Interviewer: How does a binder hold a surface that is crowded with acid but has only a few greasy patches to bury? The target is the nucleoid-associated protein EYO12_01235 from Candidatus Saccharibacteria, and the binder is a nanobody. Both are numbered sequentially along the chains shown here.

Target: MSKFDQAKMVMQMRKVQKQLAKTVVEVEAGEGAVKIQMTGEQKVKNVEIDPEKVDIENIGELEDWLKDAFRDAIKNSQAEAAEKMKPFLGGGGLGNLGL
Starting binder: QVQLVESGGGLVQPGGSLRLSCAASGSDSRYRLRGWYRQAPGKQRELVAHIINKRNIKYADSVKGRFTISRDNAKNTVYLQMNSLKPEDTAVYYCNEGPRIRYRVNGEPVDGDPSWGQGTQVTVSS

Co-folded model of the target and the binder:
Amino acid sequence: MSKFDQAKMVMQMRKVQKQLAKTVVEVEAGEGAVKIQMTGEQKVKNVEIDPEKVDIENIGELEDWLKDAFRDAIKNSQAEAAEKMKPFLGGGGLGNLGL
Amino acid sequence: QVQLVESGGGLVQPGGSLRLSCAASGSDSRYRLRGWYRQAPGKQRELVAHIINKRNIKYADSVKGRFTISRDNAKNTVYLQMNSLKPEDTAVYYCNEGPRIRYRVNGEPVDGDPSWGQGTQVTVSS
Repeated sequence: MSKFDQAKMVMQMRKVQKQLAKTVVEVEAGEGAVKIQMTGEQKVKNVEIDPEKVDIENIGELEDWLKDAFRDAIKNSQAEAAEKMKPFLGGGGLGNLGL
Repeated sequence: QVQLVESGGGLVQPGGSLRLSCAASGSDSRYRLRGWYRQAPGKQRELVAHIINKRNIKYADSVKGRFTISRDNAKNTVYLQMNSLKPEDTAVYYCNEGPRIRYRVNGEPVDGDPSWGQGTQVTVSS
């Protein structure tokens, strides 16, 4: 790989990293009772709970929804990062991202 | 993978009642959206009722006041009590379990697939 090709790849990867910072993954549990927004860099942007959809006599339900929502927000954010890096991997899988 | 098994269908006269059951196994089904859909011959599958908890239940307009959805989380089972049955209620009834999480990327939904049972026939005729 030439030095020109290396510099071009680095510039494209920096563009993708900036795009990931602006990417928003939103996950929803409990049909809108819990919503979490996370960036493509796994930074939490927002957590929203709709009190009209929460059964306060069963707080364990809300706790399970929050746990599932955070877990999946992280996974989906990681999947977005992997997908956007895919063109730089020469057709390889996630193992070629160095993640 | 959750497995859903419907039971309780059958042949009943107009005005009669049936109680459908849908047992879930193979994964944790607590606190998940559960629902009943139906499909009559030549028609598209349509929502009948769905439930998350006592604060979040929805019925199709055509069954309000006649059908009641309920759940027993200890048994991982959802029920549909169908009263005042009419010939137009004749259909295959399917239960489902919605995705654990729905998600969007930059505002665009990414599909989660619901899980479906095999269906149970309900026939209302004299």

Designer: The site pairs a strand with a helix. The target's Glu26, Glu28, Glu61, Asp68 and Asp72 supply negative charge, while its Val27, Ala29, Trp65 and Ala69 offer small apolar footholds. In the starting model, the binder's CDR3 runs along the strand with backbone pairing at the target's Val24, Glu26 and Glu28, and CDR1 and CDR2 cover the region around Trp65. The structures are models, and every verdict on binding comes from a computed interface score, not from an experiment.

Interviewer: Take Asn56Gly in CDR2 first. Is the binder expected to attach better than before?

Designer: Asn56 only grazes the target's Gly30, Glu31 and Lys53. The prediction is no, about as before, so the incumbent stays. Gly56 makes no lasting contact, and since the asparagine has so little to lose, that probably explains the tie.

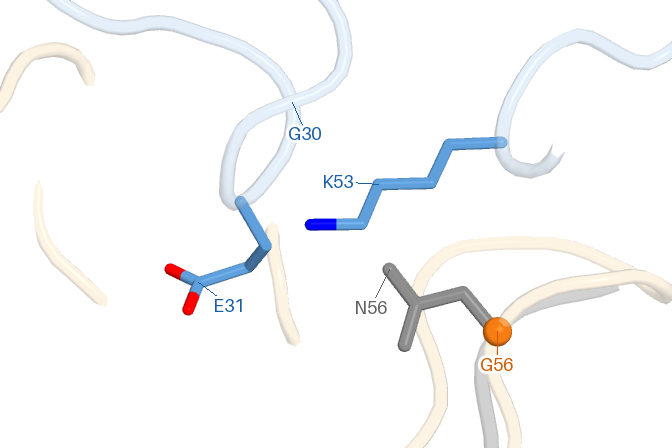
Close-up of Asn56Gly near the target's Gly30, Glu31 and Lys53, with the old side chain in gray, the new one in orange and the target's residues in blue. These views use one predicted model apiece and draw its polar contacts as dashes; the text goes by what most predictions agree on, which may be fewer bonds.

Interviewer: Next is Ile101Arg in CDR3. Does it leave the predicted affinity intact?

Designer: Ile101 sits against the target's Val27, Ala29, Asp68, Ala69 and Asp72. No, predicted affinity drops, and the isoleucine is kept. The model gives no reliable placement for Arg101. A likely reason is that a long, charged side chain suits this partly apolar spot poorly, even with aspartates close by.

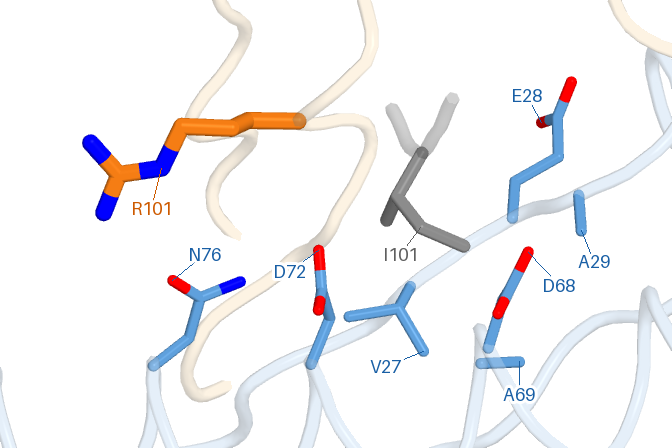
Close-up of Ile101Arg, laid onto the earlier design's pose, with the target's Val27, Ala29, Asp68, Ala69 and Asp72 among the residues drawn.

Interviewer: Where does the Asn106Met variant stand relative to the incumbent in predicted binding?

Designer: Asn106, also in CDR3, packs against the target's Thr23 and pairs with Val24 through its backbone, while its side chain hydrogen-bonds to Val24's backbone. The variant is predicted to be level with the incumbent, which is unchanged. Met106 keeps the backbone pairing and touches both Thr23 and Val24, but gives up the side-chain hydrogen bond. The added apolar contact may offset that loss.

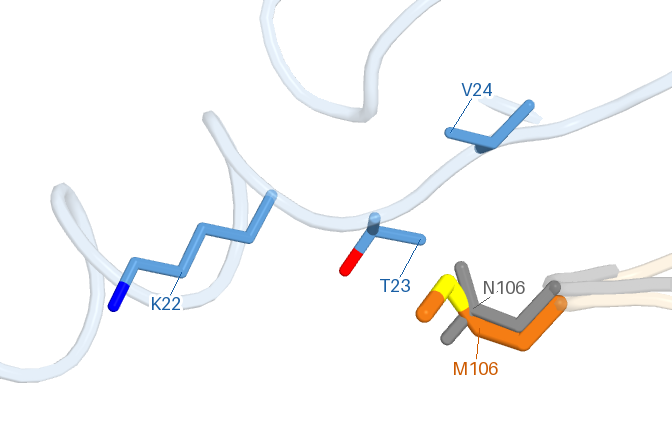
Close-up of Asn106Met beside the target's Lys22, Thr23 and Val24.

Interviewer: With Arg30Leu in CDR1, does the model have the binder attaching better?

Designer: Arg30 forms a salt bridge with the target's Asp64. No, it is expected to attach about as before, and the arginine stays. Leu30 finds no steady partner, so that salt bridge seems to contribute little to the prediction.

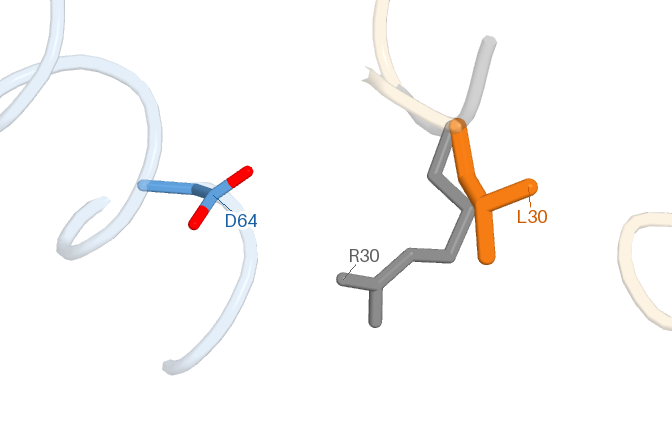
Close-up of Arg30Leu and the target's Asp64.

Interviewer: Now a pair, Arg55Gly + Tyr103Lys. Is predicted affinity intact?

Designer: The binder's Arg55, in CDR2, lies against the target's Asp55. Tyr103, in CDR3, packs on Val27 and Asn76. No, predicted affinity drops, and neither substitution is kept. Neither new residue is placed with confidence. The pair removes a positive charge beside an acid and an aromatic contact at once, so the loss can't be assigned to either.

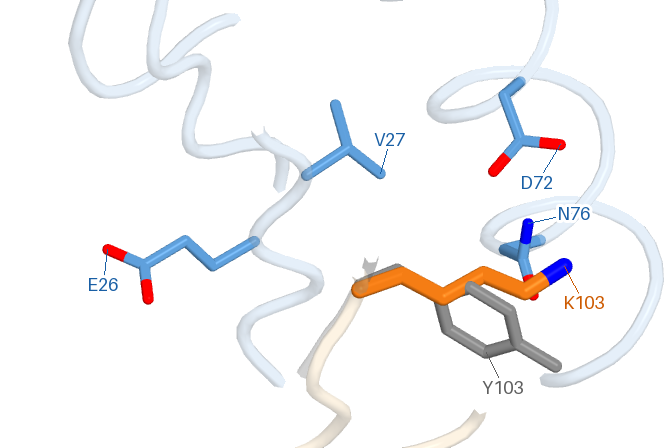
Close-up of Tyr103Lys, with the target's Glu26, Val27, Asp72 and Asn76.

Interviewer: Where does Asn56Thr + Arg100Lys stand against the incumbent?

Designer: Asn56 is the grazing residue from before. Arg100, in CDR3, packs on the target's Asp68 and forms salt bridges with Asp68 and Asp72. The variant is predicted to be ahead, so both substitutions carry forward. Yet Thr56 only brushes Lys53, and Lys100 keeps its packing on Asp68 but loses the salt bridges and sits near the target's Arg71, a like charge. Elsewhere, the binder's Arg55 now packs on Lys53. These contacts don't explain the gain, and the two substitutions aren't separated.

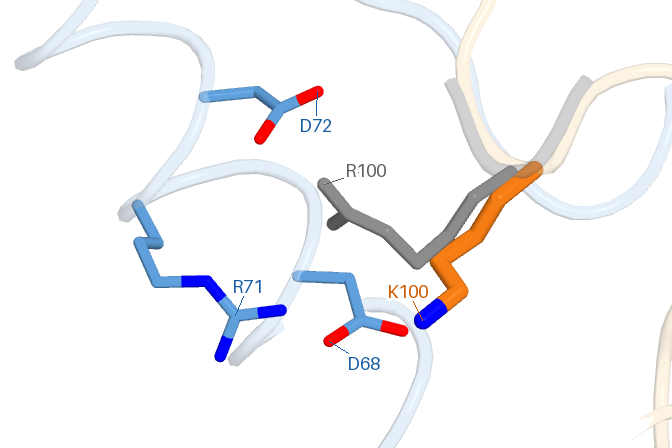
Close-up of Arg100Lys near the target's Asp68, Arg71 and Asp72.

Interviewer: On that new incumbent, does Tyr31Gly in CDR1 give a binder predicted to attach better?

Designer: Tyr31 packs on the target's Glu61, Asp64 and Trp65, and its backbone hydrogen-bonds to Trp65. Yes, it is predicted to attach better, and Gly31 is carried forward. The backbone hydrogen bond survives without the ring. In CDR2, Asn53 gains a hydrogen bond to the backbone of the target's Lys53, and Arg55 packs on Glu52. Removing the bulk may let CDR2 settle more favorably.

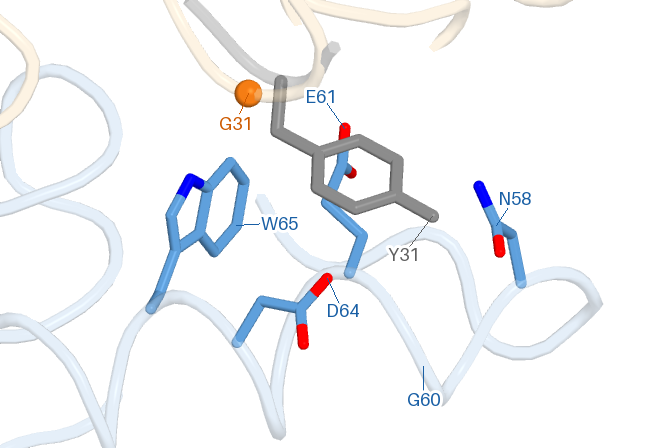
Close-up of Tyr31Gly, with the target's Glu61, Asp64 and Trp65 among the residues drawn.

Interviewer: Does Arg102Ser in CDR3 leave predicted affinity intact?

Designer: Arg102 pairs with the target's Glu28 through its backbone, and its side chain packs on Glu31 and forms a salt bridge with it. No, predicted affinity drops, and the arginine stays. Ser102 keeps the backbone pairing but has no charge to offer Glu31, which is the likely cost. The binder's Arg55 also loses its packing on Glu52.

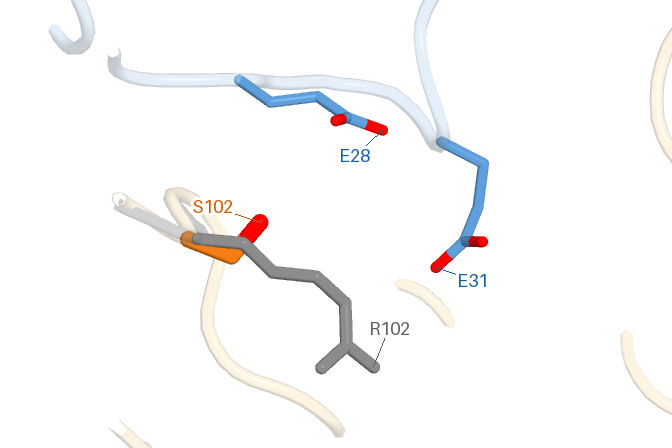
Close-up of Arg102Ser facing the target's Glu28 and Glu31.

Interviewer: And Arg104Trp, two positions along? Where is it predicted to stand?

Designer: Arg104 contributes backbone pairing with the target's Glu26, and its side chain has no listed contact. The variant is predicted to be ahead of the incumbent, so Trp104 is carried forward. The pairing remains, and the new side chain packs on Glu26 and Glu28. The broad aromatic surface probably helps by covering more of the strand.

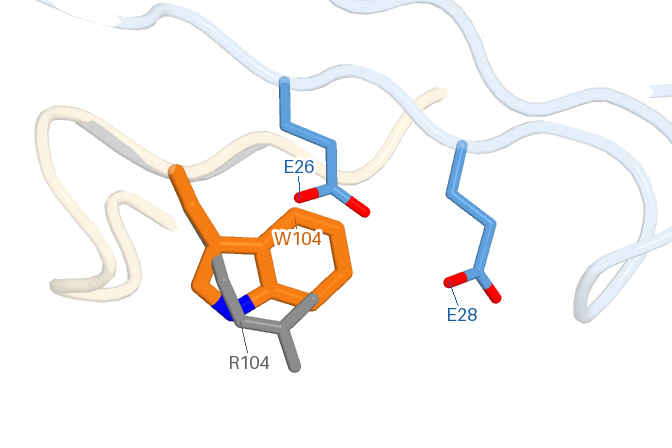
Close-up of Arg104Trp over the target's Glu26 and Glu28.

Interviewer: Consider Trp104Asn + Asn106Thr. Is this binder expected to attach better?

Designer: Trp104 covers Glu26 and Glu28, while Asn106 holds Thr23 and Val24 as described earlier. No, it is predicted to attach far less well, and both original residues stay. Neither replacement has a dependable position in the model. Losing the tryptophan's broad surface may be part of the cost, but the pair doesn't isolate it.

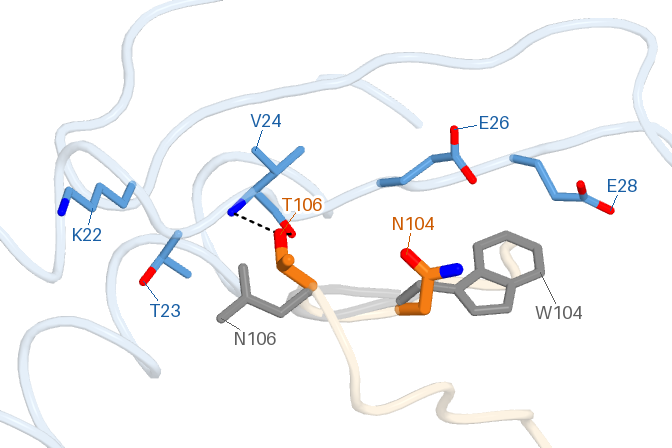
Close-up of Trp104Asn and Asn106Thr, with the target's Lys22, Thr23, Val24, Glu26 and Glu28.

Interviewer: Does Arg102Gly + Val105Leu keep predicted affinity intact?

Designer: In the current model Arg102 shows only its backbone pairing with the target's Glu28, and Val105 packs on Glu80. No, predicted affinity falls sharply, and neither substitution is adopted. Gly102 keeps the pairing and Leu105 keeps the packing, while the binder's Tyr103 shifts from Val27 to Val25. The contacts don't account for so large a fall. Losing Arg102's charge is a suspect, but not an isolated one.

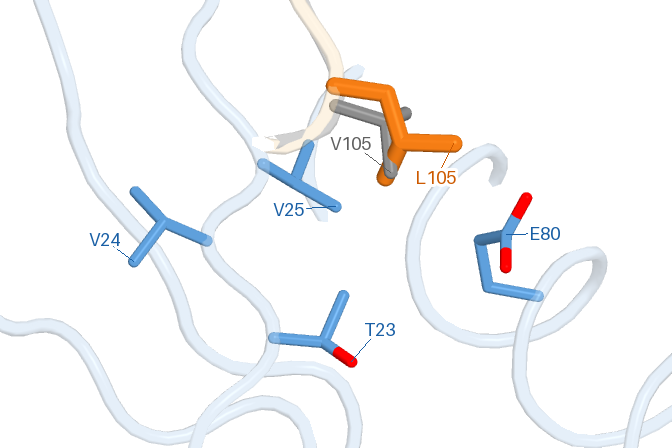
Close-up of Val105Leu, with the target's Thr23, Val24, Val25 and Glu80.

Interviewer: Where does Ile101Leu stand in predicted binding?

Designer: Ile101 still packs on the target's Val27, Ala29, Asp68, Ala69 and Asp72. The variant is predicted to be level with the incumbent, which keeps its isoleucine. Leu101 touches the same residues, as might be expected of an apolar side chain of similar size.

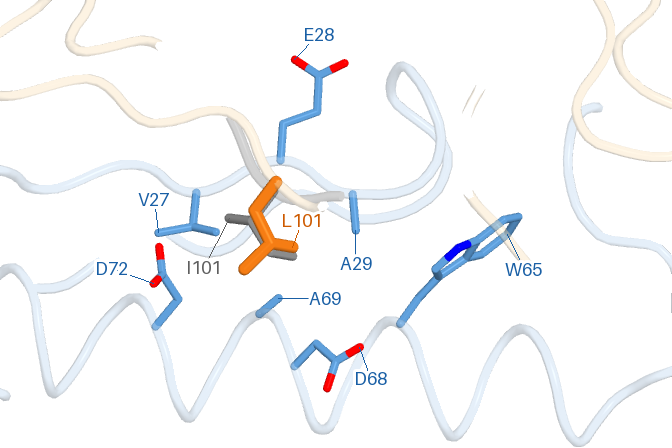
Close-up of Ile101Leu, with the target's Val27, Ala29, Asp68, Ala69 and Asp72 among the residues drawn.

Interviewer: With Asn53Tyr in CDR2, is attachment predicted to improve?

Designer: Asn53 hydrogen-bonds to the target's Glu61 and packs against it. No, the variant is predicted to attach far less well, and the asparagine stays. Tyr53 can't be placed with confidence. Its much larger ring may simply not fit where the compact amide does.

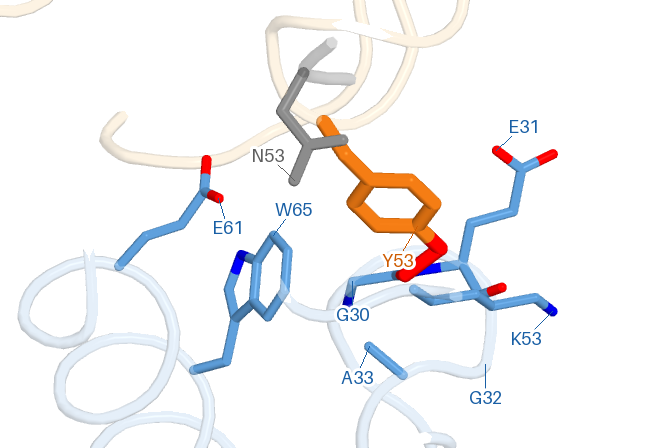
Close-up of Asn53Tyr, with the target's Gly30, Glu31, Lys53, Glu61 and Trp65 among the residues drawn.

Interviewer: Does Arg102Trp + Asn106Lys leave predicted affinity intact?

Designer: Arg102 pairs with Glu28 through its backbone, and Asn106 binds Thr23 and Val24. No, predicted affinity drops steeply, and both residues are retained. Neither replacement settles into a trustworthy pose. Trp102 gives up a positive charge in an acidic area, a plausible cost, although Lys106 could be equally to blame.

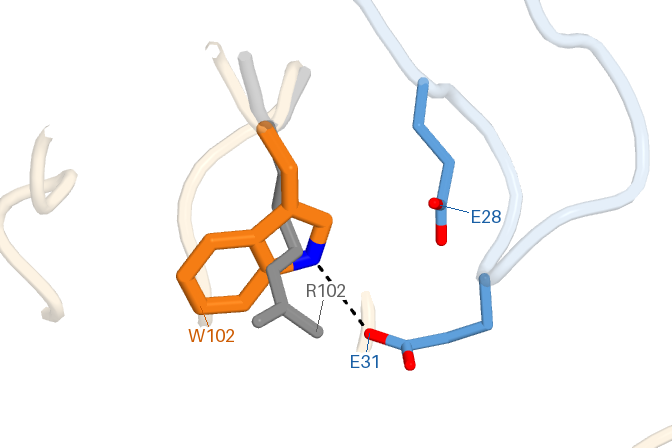
Close-up of Arg102Trp near the target's Glu28 and Glu31.

Interviewer: Then Ile52Leu + Tyr103Arg. Where is it predicted to stand?

Designer: Ile52, in CDR2, packs on the target's Gly30, Glu31 and Trp65, while Tyr103 packs on Val27 and Asn76. The variant is predicted to be ahead of the incumbent, and both substitutions carry forward. Leu52 keeps Gly30 and Trp65. Arg103 forms a salt bridge with Asp72 and both hydrogen-bonds to and packs on Asn76. Arg102 also packs on Glu28, though the binder's Lys54 and Arg55 lose some contacts. The new charge pairing may drive the gain, but leucine's share is unknown.

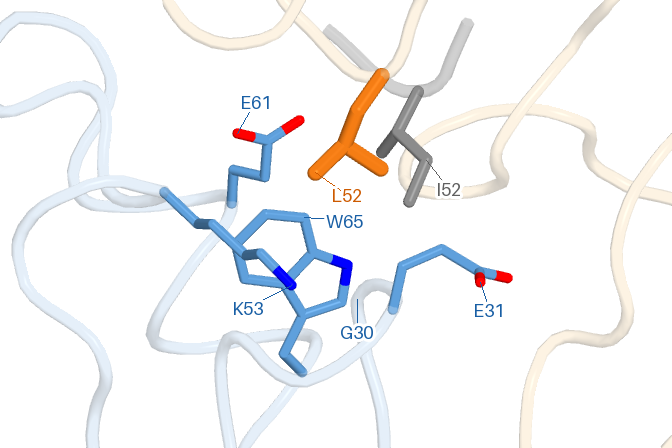
Close-up of Ile52Leu, with the target's Gly30, Glu31, Lys53, Glu61 and Trp65.

Interviewer: On top of that, is Leu33Tyr in CDR1 predicted to make the binder attach better?

Designer: Leu33 packs on the target's Glu31. No, it is predicted to attach far less well, so the leucine stays. Tyr33 still packs on Glu31, so the contacts don't explain the size of the fall.

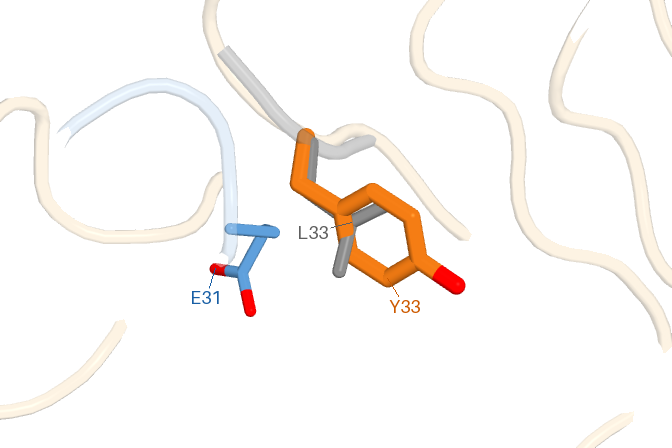
Close-up of Leu33Tyr beside the target's Glu31.

Interviewer: Which design is the overall best, then?

Designer: The one carrying Tyr31Gly, Ile52Leu, Asn56Thr, Arg100Lys, Tyr103Arg and Arg104Trp. It is predicted to bind far better than the start, with a confidently modelled interface.

Final binder: QVQLVESGGGLVQPGGSLRLSCAASGSDSRGRLRGWYRQAPGKQRELVAHILNKRTIKYADSVKGRFTISRDNAKNTVYLQMNSLKPEDTAVYYCNEGPKIRRWVNGEPVDGDPSWGQGTQVTVSS

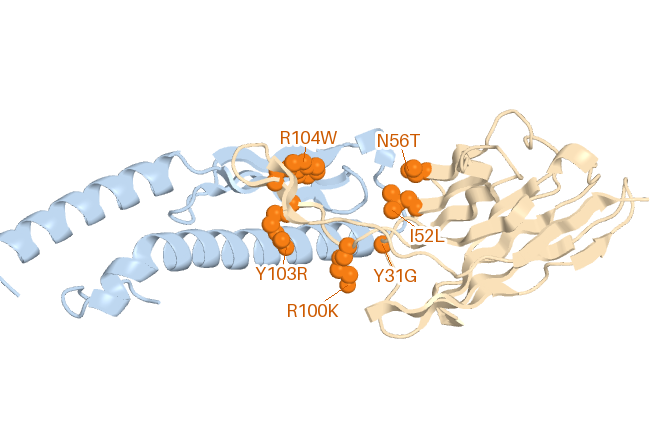
The whole final complex, with the target in pale blue, the binder in pale orange and the side chains that differ from the start shown as orange spheres.

Interviewer: What does this target want from a binder?

Designer: The predictions favor a CDR3 that pairs with the strand and places each side chain to suit its neighbors. Position 101 wants a mid-sized apolar residue, isoleucine or leucine, and not arginine. Position 102 favors arginine near the target's Glu28 and Glu31: serine alone loses, and glycine and tryptophan fall within losing pairs. Tryptophan suits 104. Arginine looks good at 103, facing Asp72, though it arrives together with Leu52. At 106, asparagine serves well and methionine ties in the early background, while threonine and lysine appear only in losing pairs.

Interviewer: And the other two loops?

Designer: They favor compact residues: glycine at 31, leucine at 33 and asparagine at 53, with tyrosine disfavored at all three. Leucine at 52 packs on Trp65, but its own benefit is untested. Lys54 and Arg55 meet acidic residues in the final model, so keeping them is sensible, though neither is tested alone. Positions 30 and 56 look tolerant, and the value of Lys100 remains unclear. The main things to avoid are burying charge at 101, stripping the arginine from 102 and crowding CDR1 or CDR2 with large rings.